# Tuning a nanobody against the iron transporter FeoA

The target is FeoA: MPNNVCLLSDLTPGDSAIITSISEEAPDAVRRRLNDLGFAPGTPITMTRRAPMGDPSMFRLRDYNICLRKSEAQQLHVTTPTSP

The starting binder is a 122-residue nanobody: QVQLQESGGGLVQPGGSLRLSCSASGSISSMYVMGWYRQALGKQRELVANIYSNGNTVYIDSVKGRFTISRDNAKNMVYLQMNSLKPEDTAVYFCNAVRFITVRPTRLEEYWGQGTQVTVSS

Backbone model:
Amino acid sequence: MPNNVCLLSDLTPGDSAIITSISEEAPDAVRRRLNDLGFAPGTPITMTRRAPMGDPSMFRLRDYNICLRKSEAQQLHVTTPTSP
Amino acid sequence: QVQLQESGGGLVQPGGSLRLSCSASGSISSMYVMGWYRQALGKQRELVANIYSNGNTVYIDSVKGRFTISRDNAKNMVYLQMNSLKPEDTAVYFCNAVRFITVRPTRLEEYWGQGTQVTVSS
Repeated sequence: MPNNVCLLSDLTPGDSAIITSISEEAPDAVRRRLNDLGFAPGTPITMTRRAPMGDPSMFRLRDYNICLRKSEAQQLHVTTPTSP
Repeated sequence: QVQLQESGGGLVQPGGSLRLSCSASGSISSMYVMGWYRQALGKQRELVANIYSNGNTVYIDSVKGRFTISRDNAKNMVYLQMNSLKPEDTAVYFCNAVRFITVRPTRLEEYWGQGTQVTVSS
């Protein structure tokens, strides 16, 4: 299967991917929060739904659900067998 | 349902080497990524190394140059060669695998082994 790299913010509801990295350009506070919440390399993640206004989106991260705004989700690189 | 079983852990002196093996009960050729995680006492489980189905590998910085992950699809095995071991590498090491079940939507399943203890002590 080919490996496609995209941003977490590119996923649509129902899609899963593997986190590869946090953007080097991410603000320090965002990077720290994402690390503390468990958005580490290798971690499976599923986009479950988007709020009615289009932001934030809800994701499932192994053991729990978390909402991220697009500004946060776009800081996460992910990989999946096909492009979103 | 795939089952993963680790082996090769043990007690080793600093500077020594160990090779961990992960045996899968089924074909690993369908696994998108396989890897090793470790958990030291009192710490969160962390990635050590991943190997993707295309052969690409990823390592955390603290093990780069010392650890090598490899896979043998014919034998359904994944290995972690650990050289120049340090006391900081002491942990339970877990084999992990992820398979995508569907492509649209992209759904996945994750599998874990039971873990094998690695202790680096003089």

Numbering runs sequentially along each chain, not by an antibody scheme. Every structure and binding verdict here comes from computation rather than experiment.

The site combines strands and loops of the target. At the start, the binder's CDR3 lies along target D15 to I18 and reaches P44 and P81, while Y32 in CDR1 meets target N3 and T79. Target R62 forms a salt bridge with binder E110 and also contacts framework residues Y37 and W112.

Each mutant is made from the current lead, initially the starting binder, and compared with it.

## V to I at position 98

Does this mutation give the target a stronger partner? Yes, a stronger one is predicted, and it becomes the current lead. In CDR3, V98 packs against target I18, whereas I98 reaches both I18 and P44. The extra carbon probably fills space between two nonpolar side chains.

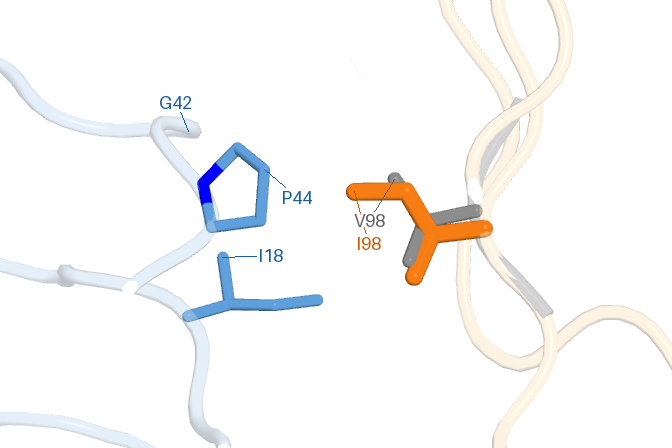
V to I at position 98 near target I18, G42 and P44, with the old side chain gray, the new one orange and target residues blue. Only one of the repeated predictions is pictured each time, with dashes for its possible hydrogen bonds; the text counts only contacts that most of the models share.

## V to R at position 33, F to T at position 100

Would this pair be worth keeping? No, predicted binding declines sharply. V33 in CDR1 grazes target I18 and F100 in CDR3 rests on target P81, but the mutant has no reliable pose. Either a charge beside a nonpolar patch or the missing ring could be responsible.

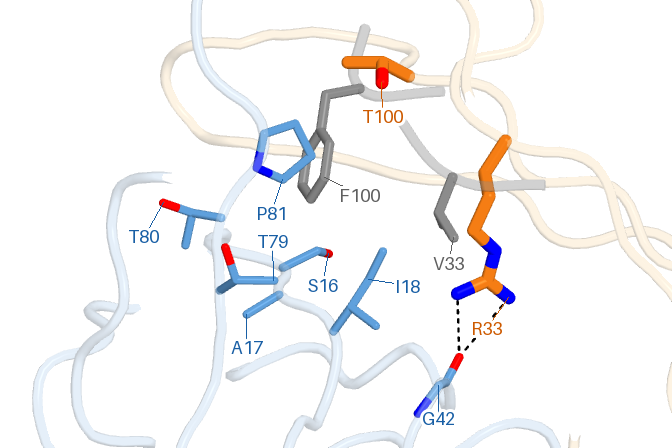
V to R at position 33 and F to T at position 100, near target I18, G42 and P81.

## V to M at position 33, R to K at position 107

Do these mutations help, hurt or do neither? They help in the prediction, and both join the current lead. The longer M33 packs against target I18 and G42, while K107 in CDR3 only skims target G14 and S16, as R107 does. Binder Y52 and N56 also gain contacts at the target's N-terminus. Neither mutation can be credited alone.

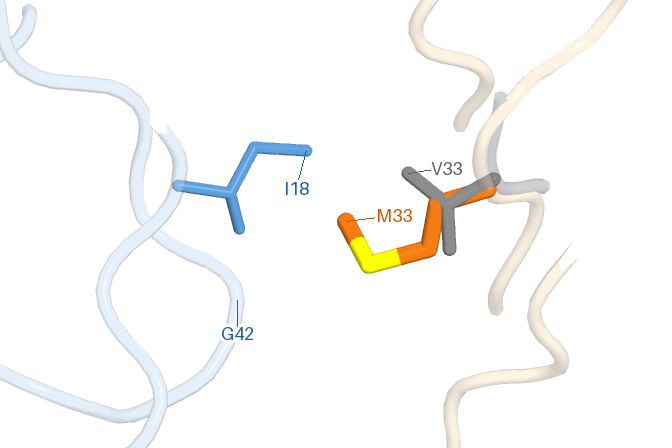
V to M at position 33, near target I18 and G42.

## L to I at position 108

Does this make a weaker binder? Yes, a much weaker one is predicted. L108 in CDR3 sits on target S16 and P44, and I108 adds A17 and I18. However, binder Y32 loses its hydrogen bonds to target T79 and the T80 backbone. Branching nearer the backbone may alter how the binder sits, so touching more residues need not help.

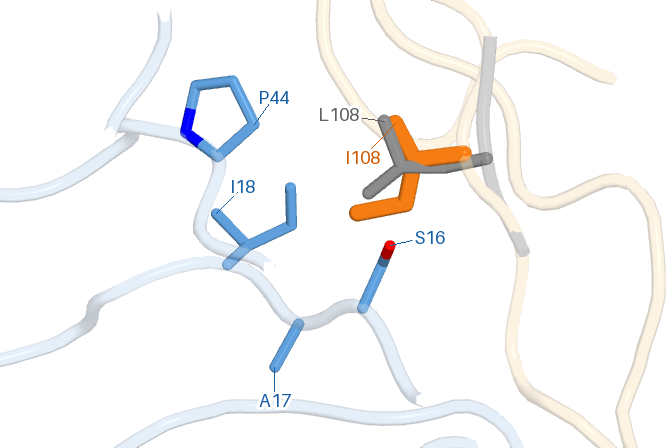
L to I at position 108, near target S16, A17, I18 and P44.

## F to Y at position 100, T to H at position 106

Does the target gain a stronger partner here? No, a far weaker one is expected, with no dependable pose. In the current lead, F100 covers target A17, I18, T80 and P81, and T106 hydrogen-bonds to target D15 and the S16 backbone. Added bulk may disturb either fit.

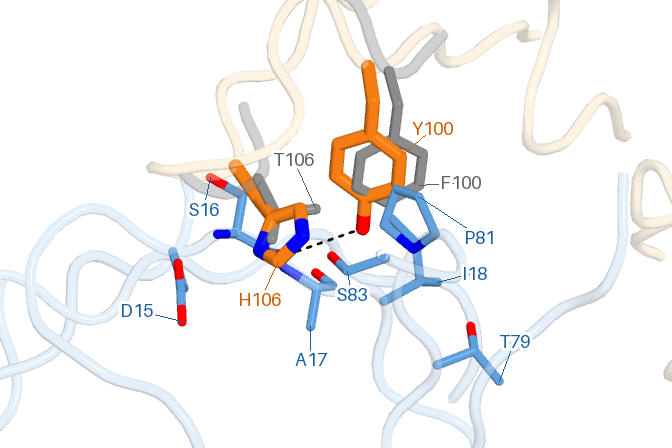
F to Y at position 100 and T to H at position 106, near target D15, S16, I18 and P81.

## M to I at position 33, T to P at position 106

Are these worth adopting? No, modelled binding declines. I33 keeps the packing of M33. P106 retains a backbone bond with target S16 and packs against D15, T80 and P81, but forms no hydrogen bond to D15, plausibly because proline has neither a hydroxyl nor a backbone NH. Binder Y32 also loses its bonds to target T79 and T80.

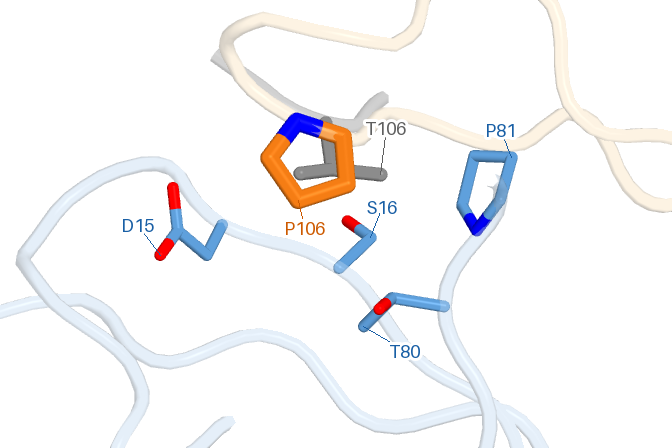
T to P at position 106, near target D15, S16, T80 and P81.

## N to Y at position 56, F to Y at position 100

Is this pair helpful, harmful or neutral? It is predicted to hurt. In CDR2, Y56 packs against target M1 and P2 but gives up the bond N56 makes to the M1 backbone. Y100 gains a bond to the target's T79 backbone while losing contact with A17 and T80. The gains apparently fail to cover the losses.

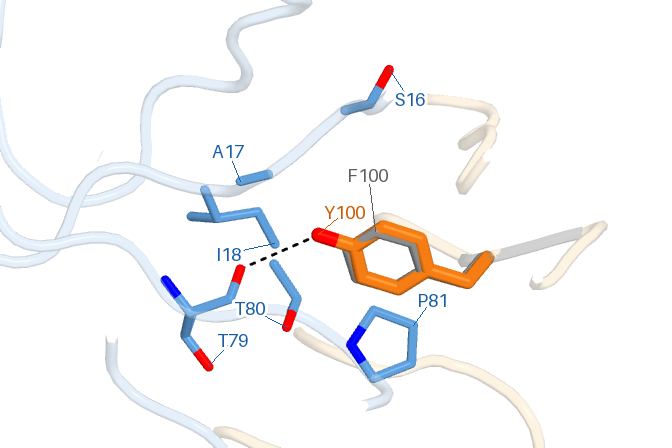
F to Y at position 100, near target A17, I18, T79, T80 and P81.

## M to V at position 33, T to N at position 102, T to S at position 106

Do these changes weaken the binder? They strengthen it, in fact, by prediction, and all three enter the current lead. S106 keeps the backbone bonds to target D15 and S16, trades the side-chain bond to D15 for one to the S16 backbone, and packs against P81. N102 only brushes target M1 and P81, where T102 has no steady contact. Binder N50 gains a bond to the target's P41 backbone.

The smaller serine may seat CDR3 better, though its effect is not isolated. Position 33 is back to grazing target I18, so methionine's extra packing is not essential.

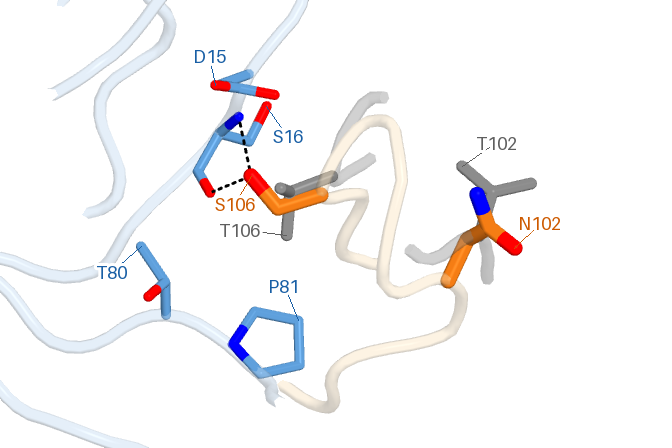
T to N at position 102 and T to S at position 106, near target D15, S16 and P81.

## I to F at position 101, P to D at position 105

Is this mutant a stronger partner? No, it is modelled as far weaker. F101 loses the faint contact I101 has with target M1. D105 still skims target G14 but no longer D15, and binder S106 loses two hydrogen bonds. Removing proline may loosen CDR3, and the acidic target D15 may repel the new charge.

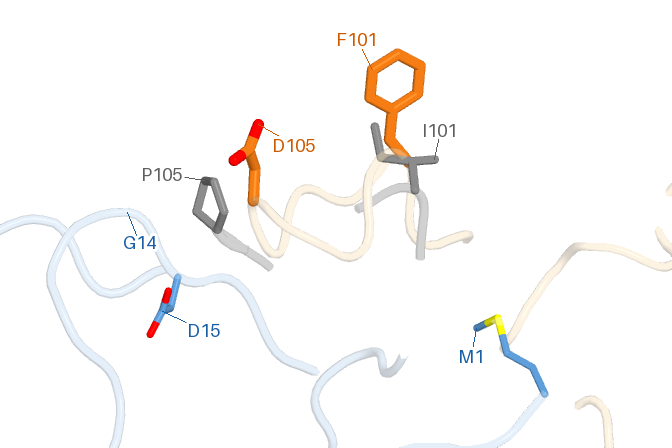
I to F at position 101 and P to D at position 105, near target M1, G14 and D15.

## Y to M at position 52, I to L at position 101, V to A at position 103

Would we keep these three? No, predicted binding drops steeply. M52 in CDR2 packs against target P41 and G42 but lacks the tyrosine hydroxyl that bonds to the G42 backbone. A103 loses valine's contact with target P81 and T82, and L101 has no steady partner. Binder E110 also loses packing, so several losses may add up.

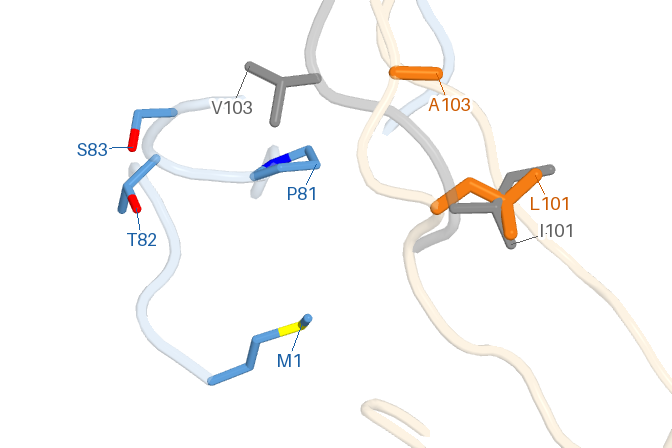
I to L at position 101 and V to A at position 103, near target M1, P81 and T82.

## V to M at position 103, S to N at position 106

How should we rate this pair? It hurts badly in the model. M103 gives up target P81 and T82, while N106 keeps backbone bonds to target D15 and S16 and still meets P81. Lost packing at 103 is a plausible cause, but the larger residue at 106 may contribute.

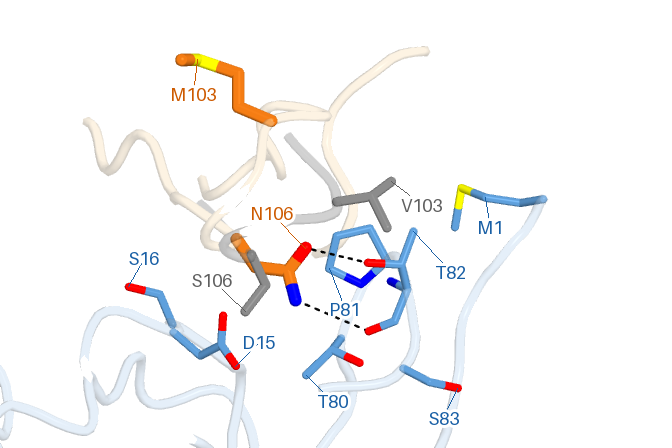
V to M at position 103 and S to N at position 106, near target D15, S16, P81 and T82.

## I to W at position 101

Is the binder weaker with this mutation? Yes, predicted binding is far weaker. I101 hardly meets target M1, and W101 makes no lasting contact. Yet the pose shifts: binder N50 loses its bond to target P41, and F100 leaves target T79. Position 101 may matter through loop shape.

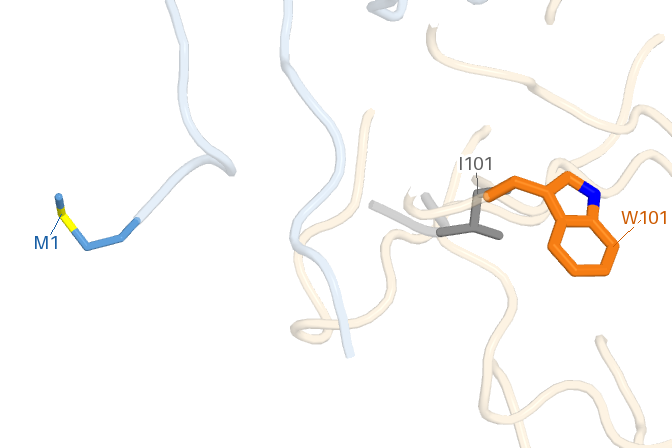
I to W at position 101, near target M1.

## V to A at position 58, L to M at position 108

Does this pair give the target a stronger partner? No, a weaker one is expected. Shortening V58 in CDR2 removes its packing against target P41. M108 adds target A17 and I18 to leucine's contacts, as isoleucine does, again without a net gain. Either mutation could carry the cost.

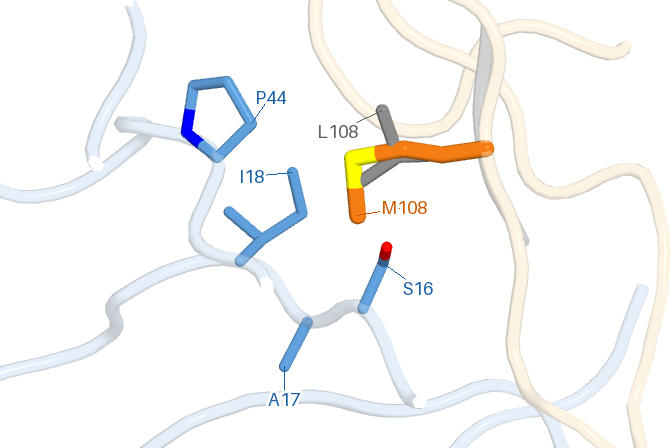
L to M at position 108, near target S16, A17, I18 and P44.

## Y to Q at position 32, N to D at position 96

Are these mutations worth keeping? No, computed binding falls sharply. Q32 stays on target I18 and bonds to N3, but loses tyrosine's packing and hydrogen bond at T79. D96 in CDR3 turns a glancing contact with target R62 into a salt bridge. That may add little, since binder E110 already pairs with this arginine.

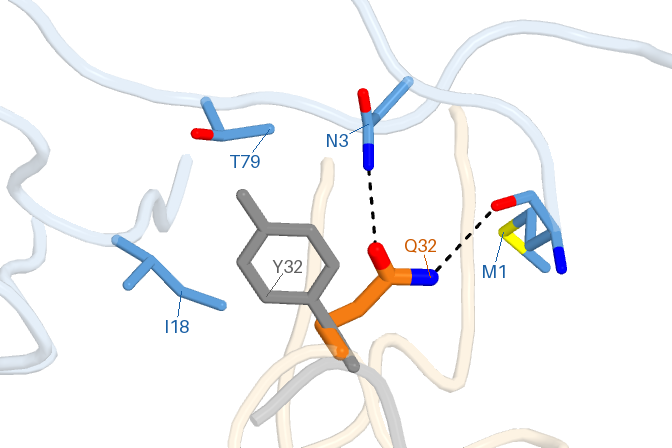
Y to Q at position 32, near target N3, I18 and T79.

## K to P at position 107, L to F at position 108

Do these help, hurt or leave things level? They are predicted to hurt greatly. P107 packs against target S16 and P81, more closely than lysine, and F108 keeps leucine's partners. However, binder F100 loses target T79 and T80, and V103 loses P81. A rigid proline or a bulky ring may displace the rest of CDR3.

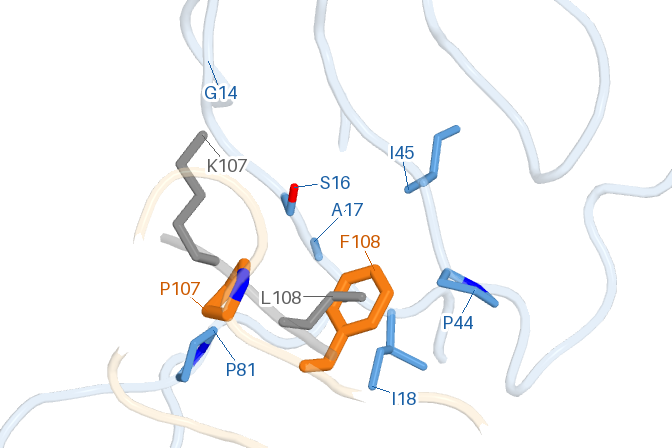
K to P at position 107 and L to F at position 108, near target S16, P44 and P81.

## I to V at position 98, P to S at position 105

Does this pair weaken the binder? Yes, severely in the prediction, and no trustworthy pose emerges. It shortens the side chain spanning target I18 and P44 and removes a proline beside target G14 and D15. The starting binder holds a pose with V98, so suspicion also falls on a more flexible loop.

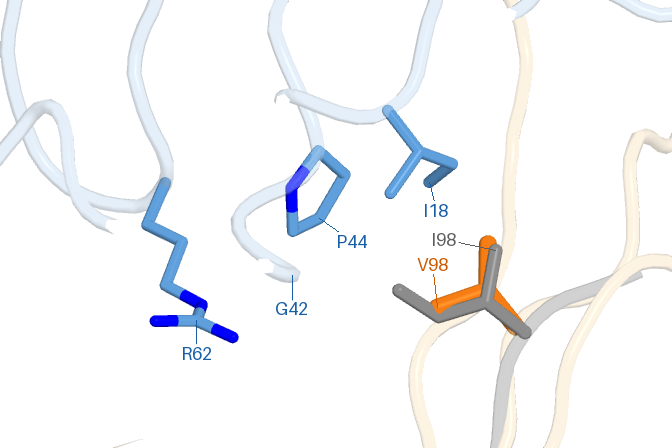
I to V at position 98, near target I18 and P44.

## K to N at position 107

Does this mutation make a stronger partner? No, a much weaker one is predicted. Both side chains merely skim target G14 and S16, and binder F100 loses target T79. The contacts explain little of so large a drop. Lysine's length or positive charge may matter.

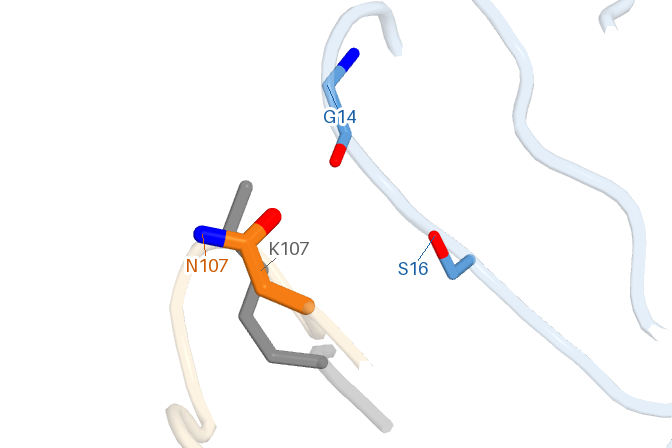
K to N at position 107, near target G14 and S16.

## V to Y at position 58, F to L at position 100, V to I at position 103

Would this trio be worth adopting? No, modelled binding declines steeply. Y58 meets target P41, as valine does. L100 keeps only target P81, losing I18, T79 and T80, and I103 moves from target P81 and T82 to S83. Losing the broad ring is a likely contributor, though it is not tested alone.

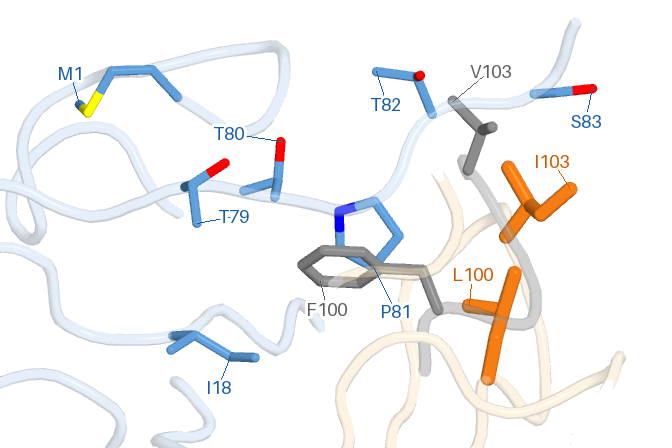
F to L at position 100 and V to I at position 103, near target I18 and T79 to S83.

## What this target wants from a binder

The best design overall is the current lead: QVQLQESGGGLVQPGGSLRLSCSASGSISSMYVMGWYRQALGKQRELVANIYSNGNTVYIDSVKGRFTISRDNAKNMVYLQMNSLKPEDTAVYFCNAIRFINVRPSKLEEYWGQGTQVTVSS

It carries V to I at position 98, T to N at position 102, T to S at position 106 and R to K at position 107. Its predicted binding is far better than the start's, and its interface is modelled with confidence.

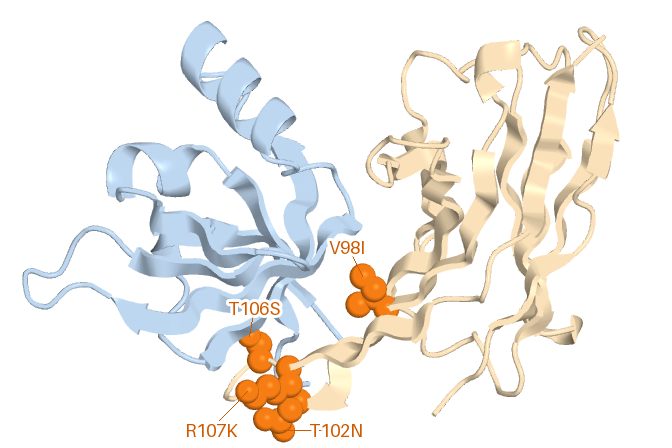
The whole final complex, with the target pale blue, the binder pale orange and side chains that differ from the start as orange spheres.

The predictions favor closely fitted nonpolar side chains on the binder: I98 across target I18 and P44, F100 over target I18 and T79 to P81, V103 on target P81 and T82, L108 on target S16 and P44, and V58 on target P41. Only I98 and L108 are supported by single mutations.

Around this packing, they favor a small hydroxyl residue at 106 beside target D15 and S16, Y32 bonding to target T79, and N50 and Y52 bonding to the target backbone at P41 and G42. The binder's Y37, E110 and W112, never varied, hold target R62.

They also favor keeping I101, P105 and K107, despite their slight contact with the target. Avoid tryptophan at 101, asparagine at 107 and isoleucine at 108, each predicted to be very costly alone, and be wary of replacing the rings at 32, 52 and 100.